Designing a minibinder for a B30.2/SPRY domain

The target is a B30.2/SPRY domain-containing protein from Tetrapoda.

Target sequence: MLLTDSVTLSPVNVTLDPATAQSNLILSEDRKSVRHGDKRQELADNPGRFEPYVIVLGAEEFTGGRHYWEVEVGKKPEWTLGVCRESVRRKGSISVTSENGYFVVCLRDGEKYWARTSPLTPLPVRVRPSRVGIFLDYEAGEISFYNVTDRSHLFTFTDTFSEMLRPYFSPCLNEGGKNADPLIICPVPEKA

Starting minibinder: MKKYKVTKIKAEEYEDSVVAEFWLEDEEGNEYALLVSAPKTVEGKYQIIKELVDEFGYVTFESEEILKKLGVEDFKEYGAKKFTLEKLQ

Predicted structure:
Amino acid sequence: MLLTDSVTLSPVNVTLDPATAQSNLILSEDRKSVRHGDKRQELADNPGRFEPYVIVLGAEEFTGGRHYWEVEVGKKPEWTLGVCRESVRRKGSISVTSENGYFVVCLRDGEKYWARTSPLTPLPVRVRPSRVGIFLDYEAGEISFYNVTDRSHLFTFTDTFSEMLRPYFSPCLNEGGKNADPLIICPVPEKA
Amino acid sequence: MKKYKVTKIKAEEYEDSVVAEFWLEDEEGNEYALLVSAPKTVEGKYQIIKELVDEFGYVTFESEEILKKLGVEDFKEYGAKKFTLEKLQ
């Protein structure tokens, strides 16, 4: 018996929204992967684009329901993943925390994992994840993170949601090639 | 007044901007982070420090080495007191 059979979850096909992507980010043609490039692209400076922070949002807009997606992080030493409110700041200084509408988990310095609460919550990760699962239960006010590699639970944010939420992706800076691998949104499993 | 100590900075300069992620501890050992950016100028680097102080109020730095990562070496003559004073103005 699969866990998904006992929890009626519809995996969601997340794609990246290029209108939100910071101008150094390189998205694949199918909008399923993102990496940080060294050169700024000549893109429209619209109010919804993050700048200069290397962030891109998913095109999906959640106002209810239960949604699940997975992201391949591979061996990247730095990344940030999760969900954010549509209303989050795109320009100027930001504090990426759940208090400010960012419900995200990050890896820094190749080994330090945090849930970005205020103050930050260190996560005791035993097995390095190569794939992270993200589950949103809008009505329950929960956003949960899983290490798909070892099937462990990483963290759950709890809040009261009242506005649109969107998937959040930051591959972080490529650091002269040390962090150049993309984040890759995993394909939705085909129905059995 | 709650005090915060910057323990780590990851700062990078790009074509026309500086982006810095500050890591801080309060006196109880709780940790915080702030992501800021500004133009790649001396004024922009001071603006990053000002935004840090605006967010946290009373900010010190664990070492002069951390201050040097921002390229604002004048601040080591003032230490944490200059940042605190700018916040209070």

The structures and binding effects here are a computer model's plausible estimates, and none has been measured.

We begin by changing the binder's Glu31 to Lys, Leu34 to Tyr and Leu35 to Ile, which is expected to reduce affinity. These third-strand residues originally rest against the target's Trp114, Ser95, Tyr53 and Ile94. The variant has no reliable modelled pose, so we cannot tell which contact suffers.

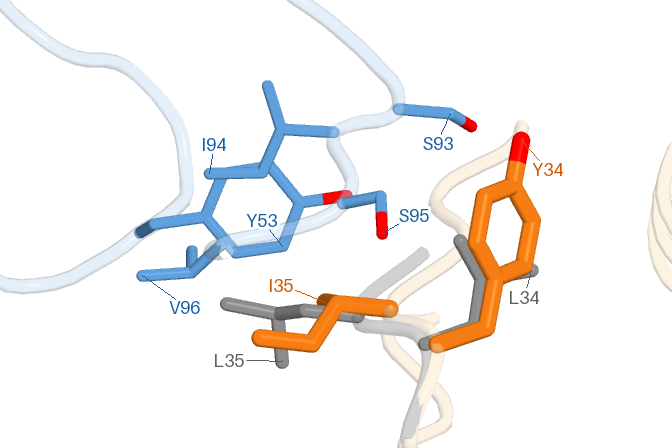
Leu34 to Tyr and Leu35 to Ile near the target's Tyr53, Ile94 and Ser95, with old side chains gray, new ones orange and target residues blue. Dashes in these pictures mark polar contacts in a single prediction; only those that persist from model to model count as bonds in the text.

Glu21 to Gly, on its own, is expected to reduce affinity sharply. This second-strand glutamate forms salt bridges with the target's Arg108 and Arg116, and without it the binder cannot be placed confidently. Glycine probably costs both the charge pairing and some strand rigidity.

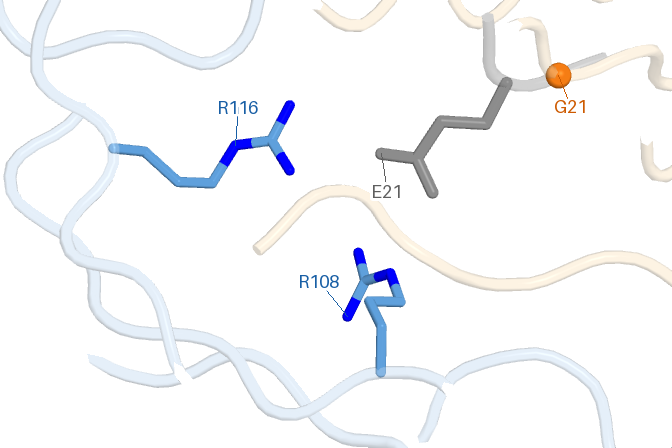
Glu21 to Gly, overlaid on the earlier pose, beside the target's Arg108 and Arg116.

With Tyr14 to Arg, predicted affinity hardly moves. This loop position trades packing on the target's Leu173 for a hydrogen bond to the backbone of its Pro52, perhaps an even exchange. We keep the starting design.

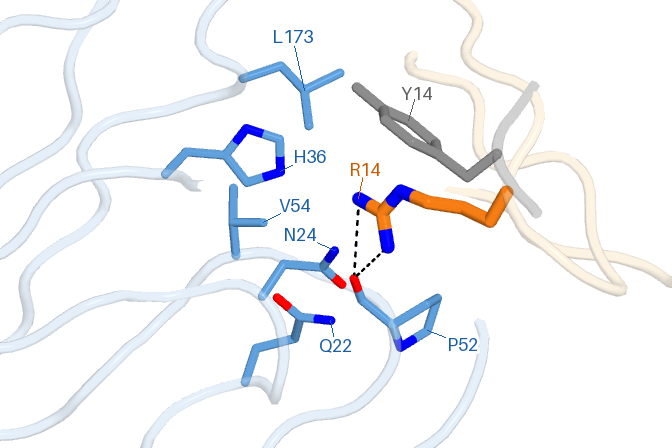
Tyr14 to Arg near the target's Pro52 and Leu173.

Next come Glu12 to His and Ser17 to Glu, together expected to enhance affinity. In the first strand, histidine keeps the packing on the target's Leu173 while removing a negative charge near its Glu175. Ser17 only grazed the target's Pro52, whereas glutamate forms a salt bridge with its Arg40, despite lying near its Glu51. Either improvement in charge matching could be responsible. This variant becomes the running best.

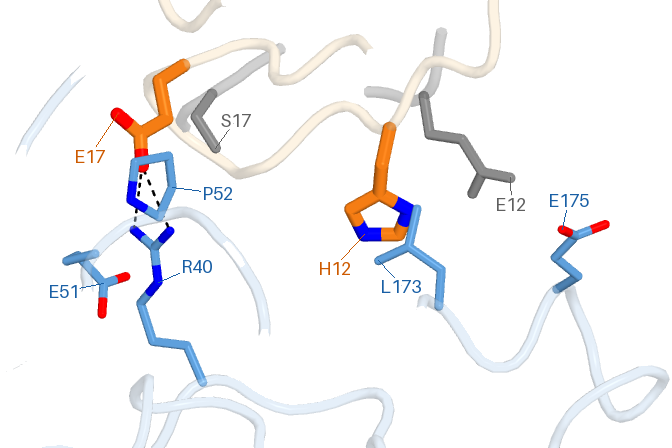
Glu12 to His and Ser17 to Glu with the target's Arg40, Glu51, Leu173 and Glu175.

Combining His12 to Phe, Leu35 to Ser and Glu51 to Gln is expected to reduce affinity greatly. Phe12 still touches the target's Leu173, and Gln51, in the binder's helix, still hydrogen bonds to the target's Ser93. Ser35 keeps its backbone bonds but loses leucine's packing on the target's Ile94, a plausible though unisolated cause.

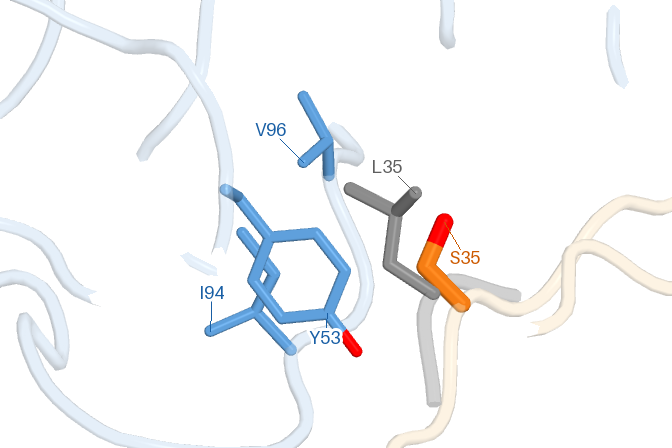
Leu35 to Ser beside the target's Tyr53, Ile94 and Val96.

Tyr14 to Trp is expected to reduce affinity. In the running best, tyrosine lies against the target's Asn24. Tryptophan adds a hydrogen bond there and reaches the target's Arg40 and Pro52, while the binder's Lys10 loses packing on the target's Glu78. These contacts do not readily explain the decline.

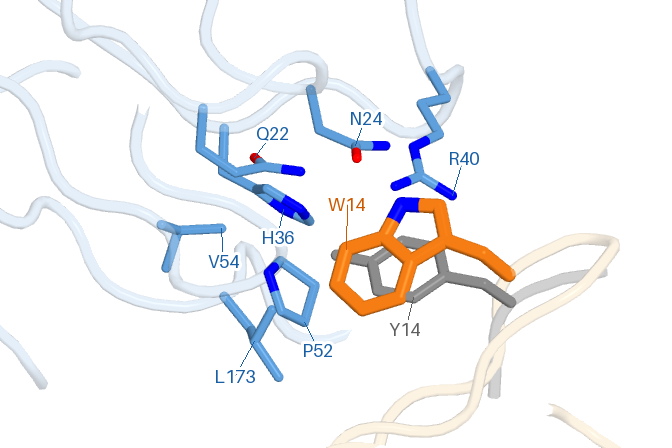
Tyr14 to Trp among the target's Asn24, Arg40 and Pro52.

For Lys10 to Ala, Leu35 to Phe and Glu51 to Arg, we expect a large loss of affinity. No dependable pose emerges. Alanine cannot replace lysine's salt bridges to the target's Glu78, Asp109 and Glu175, but the bulkier residue 35 or the reversed charge at 51 could also matter.

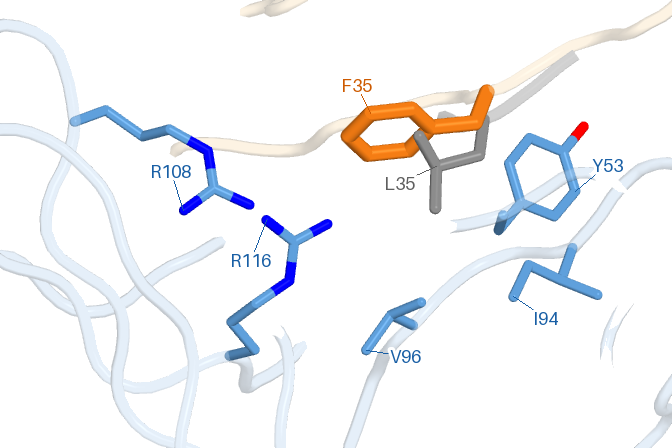
Leu35 to Phe, overlaid on the earlier pose, near the target's Tyr53, Ile94 and Val96.

Now we change only the binder's Glu51 to Asp, and this is expected to enhance affinity. Glutamate's hydrogen bond to the target's Ser93 gives way to simple packing. The shorter side chain may fit more comfortably with the same charge, although the contacts leave the reason open. Asp51 joins the running best.

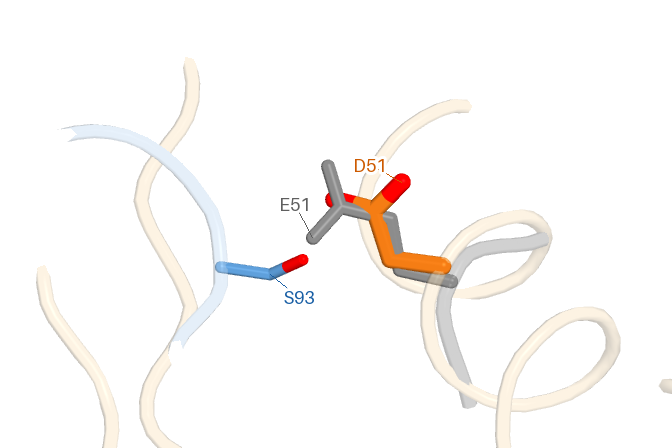
The binder's Glu51 to Asp beside the target's Ser93.

A steep fall in affinity is predicted for Leu35 to Thr with Ser37 to Pro. Threonine gives up packing on the target's Ile94, and both positions lose backbone hydrogen bonds to its Tyr53. Proline newly touches the target's Gly92 and Ser93, but it lacks an amide hydrogen and generally suits strands poorly.

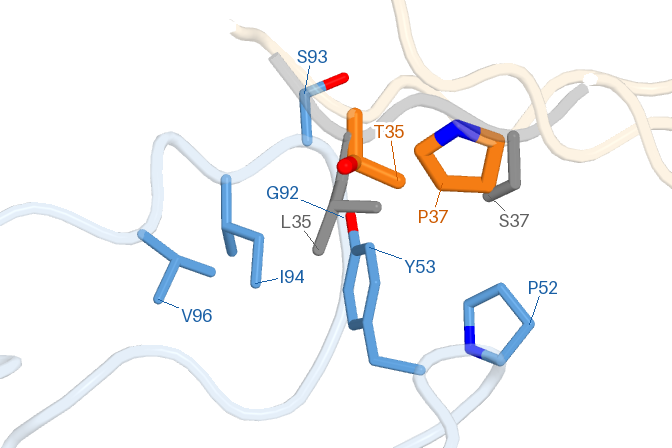
Leu35 to Thr and Ser37 to Pro along the target's Tyr53, Gly92, Ser93 and Ile94.

His12 to Glu, Trp23 to Tyr and Ala33 to Val are together expected to reduce affinity substantially. Residue 12 stays on the target's Leu173, and valine fills out alanine's faint contact with its Arg116 and Leu120. Second-strand Trp23 spans the target's Arg108, Trp114 and Leu120; tyrosine hydrogen bonds to the arginine but loses the leucine. The smaller ring may contribute, as may the restored charge at 12.

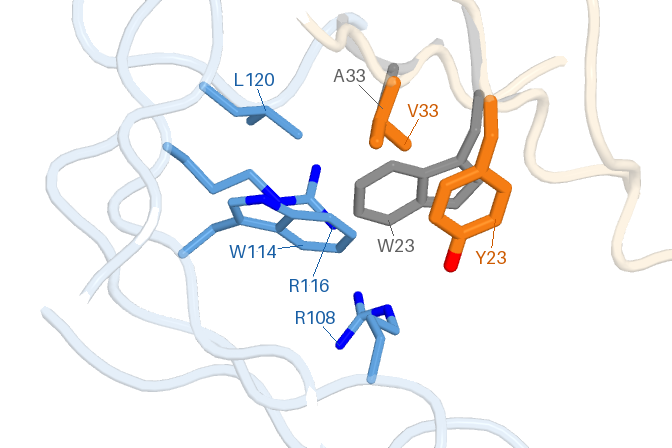
Trp23 to Tyr and Ala33 to Val facing the target's Arg108, Trp114, Arg116 and Leu120.

Lys10 to Arg, Glu17 to Gln and Val19 to Phe also lower expected affinity considerably. Arg10 loses the salt bridge to the target's Asp109 and approaches its positive Arg108. Gln17 lets go of the target's Arg40, though the binder's Glu15 steps in. Phe19 exchanges valine's contact with the target's Tyr53 for its Leu173. Any of these could contribute.

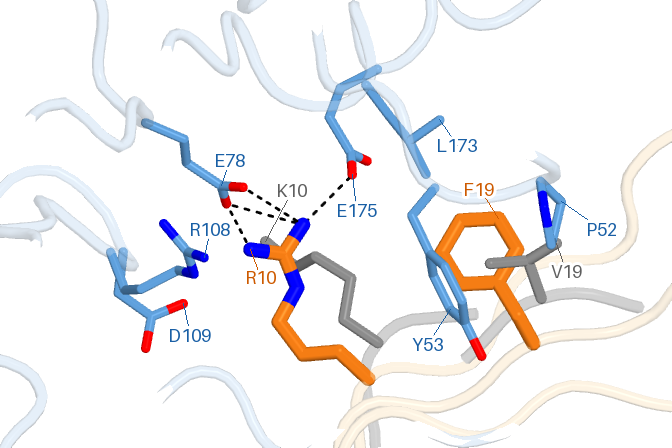
Lys10 to Arg and Val19 to Phe near the target's Tyr53, Arg108, Asp109 and Leu173.

Ser37 to Trp alone is expected to reduce affinity severely. The backbone bond to the target's Tyr53 and the contact with its Pro52 survive, but packing on Tyr53 disappears, and the binder's Lys10 and Tyr14 lose packing too. Perhaps the large ring displaces the binder.

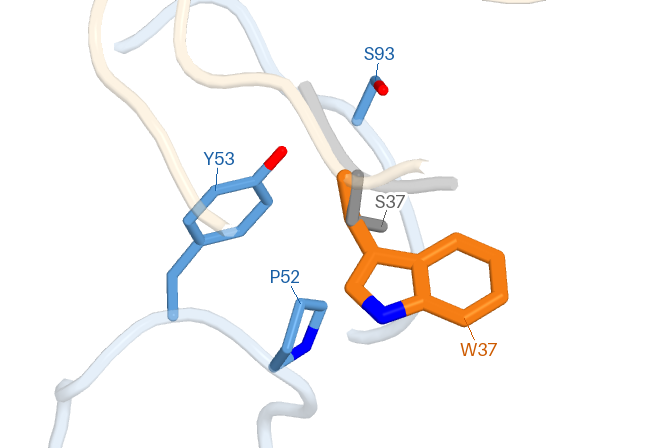
Ser37 to Trp against the target's Pro52, Tyr53 and Ser93.

With Lys8 to Arg, Asn30 to Gln and Asp51 to Gly, expected affinity drops far below the running best. The original residues form a salt bridge with the target's Asp109 and touch its Pro119 and Ser93, respectively. Glycine may loosen the helix, but without a trustworthy pose that is speculation.

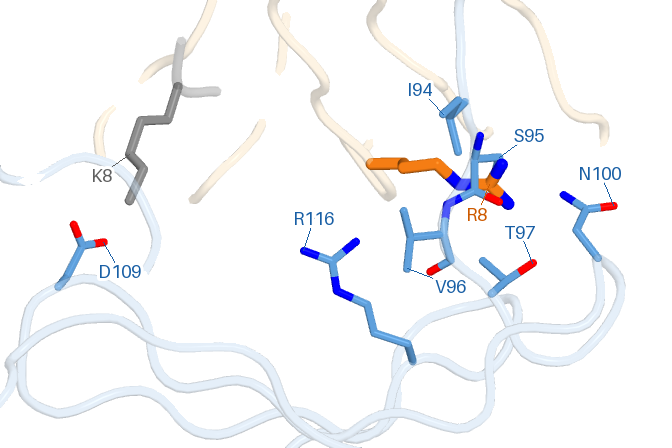
Lys8 to Arg, overlaid on the earlier pose, near the target's Asp109 and Arg116.

Pairing Trp23 to Tyr with Glu31 to Phe is expected to reduce affinity. Phe31 retains glutamate's contact with the target's Trp114 and adds packing on its Leu120. Tyr23 hydrogen bonds to the target's Arg108 but leaves both those hydrophobic residues, which may outweigh anything gained at 31.

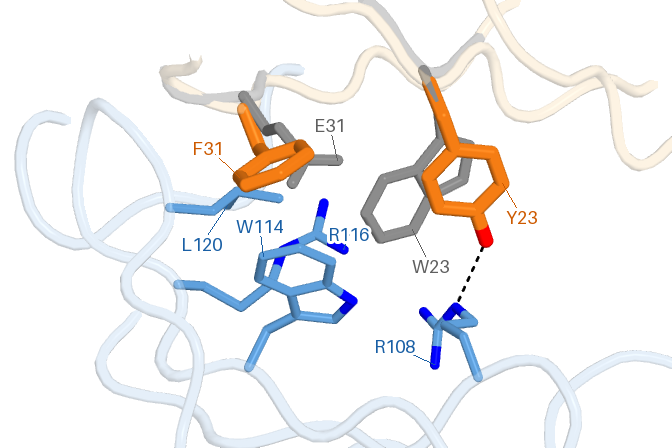
Trp23 to Tyr and Glu31 to Phe around the target's Arg108, Trp114 and Leu120.

Tyr14 to Phe, Asn30 to Asp and Glu31 to Pro bring a large predicted loss of affinity. The pose becomes uncertain. Tyr14 had hydrogen bonded to the target's Asn24, Asn30 had touched its Pro119, and Glu31 had paired backbones with its Leu120. Proline could disrupt that pairing, though it is not tested alone.

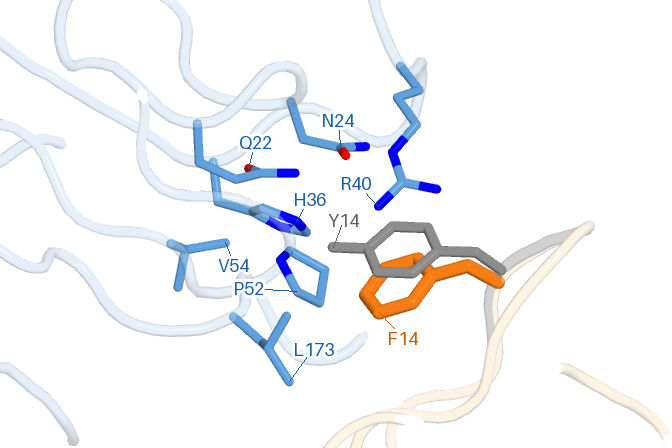
Tyr14 to Phe, overlaid on the earlier pose, near the target's Asn24 and Arg40.

Glu31 to Tyr, Val36 to Ser and Ile48 to Met are jointly expected to enhance affinity. Tyr31 preserves the backbone pairing with the target's Leu120 and packs on both Leu120 and Trp114, a surface that should suit an aromatic ring. Val36 made only glancing contact; Ser36 forms a backbone hydrogen bond to the target's Tyr53 as the binder's Leu35 loses its own. Neither residue at 48 makes lasting contact. We cannot divide the credit, and all three enter the running best.

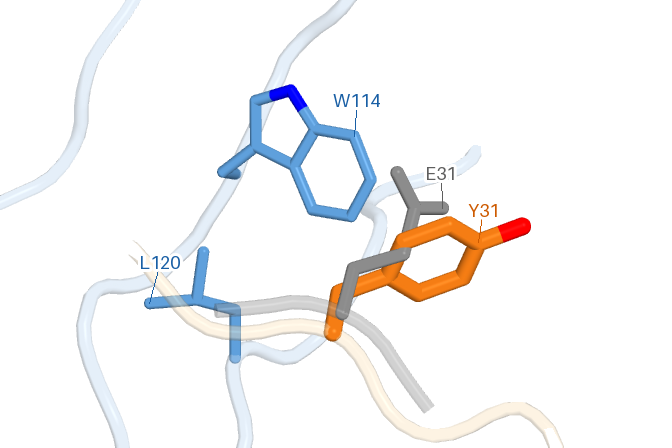
Glu31 to Tyr beside the target's Trp114 and Leu120.

Val42 to Ile, Lys45 to Leu and Asp74 to Ala leave expected affinity essentially unchanged. These helix and loop positions make no persistent target contact before or after, which probably explains it, although the binder's Leu35 loses packing on the target's Val96. We keep the running best.

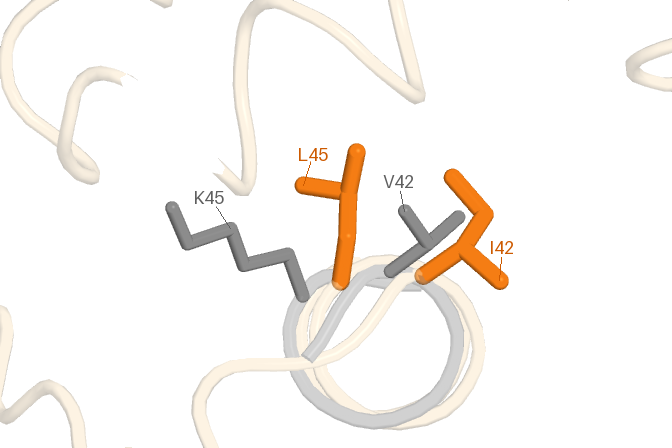
Val42 to Ile and Lys45 to Leu, with no target residue close enough to draw.

The best design overall therefore carries Glu12 to His, Ser17 to Glu, Glu31 to Tyr, Val36 to Ser, Ile48 to Met and Glu51 to Asp. Its interface is modelled confidently, and its predicted affinity is far above the starting design's.

Final minibinder: MKKYKVTKIKAHEYEDEVVAEFWLEDEEGNYYALLSSAPKTVEGKYQMIKDLVDEFGYVTFESEEILKKLGVEDFKEYGAKKFTLEKLQ

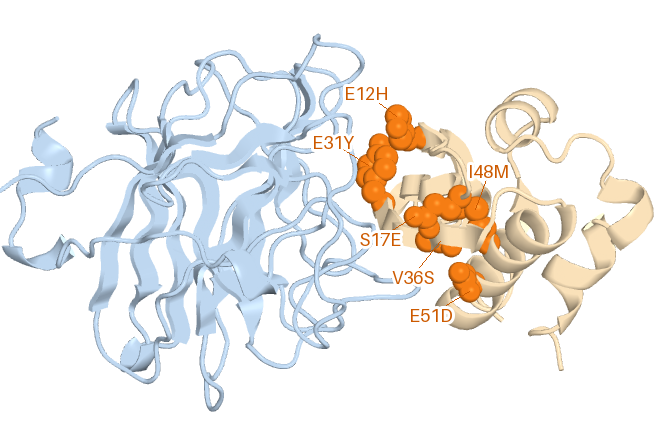
The final complex, with the target pale blue, the binder pale orange and the substituted side chains as orange spheres.

So what does this target want? The predictions favor matched charges: binder lysines at 8 and 10 facing the target's Asp109, Glu78 and Glu175, glutamate at 17 facing its Arg40, and especially glutamate at 21 facing its Arg108 and Arg116. They favor histidine at 12, on the target's Leu173, and a short aspartate at 51, beside its Ser93.

They also favor a third strand that hydrogen bonds to the target's Tyr53, Ile94 and Leu120, with leucine at 35 and small serines at 36 and 37, while Trp23 and Tyr31 cover the target's Trp114 and Leu120. The clearest things to avoid are glycine at 21 and tryptophan at 14 or 37. Proline in the third strand, a smaller ring at 23 and replacements for Leu35 also look unfavorable, though that evidence comes only from combined substitutions.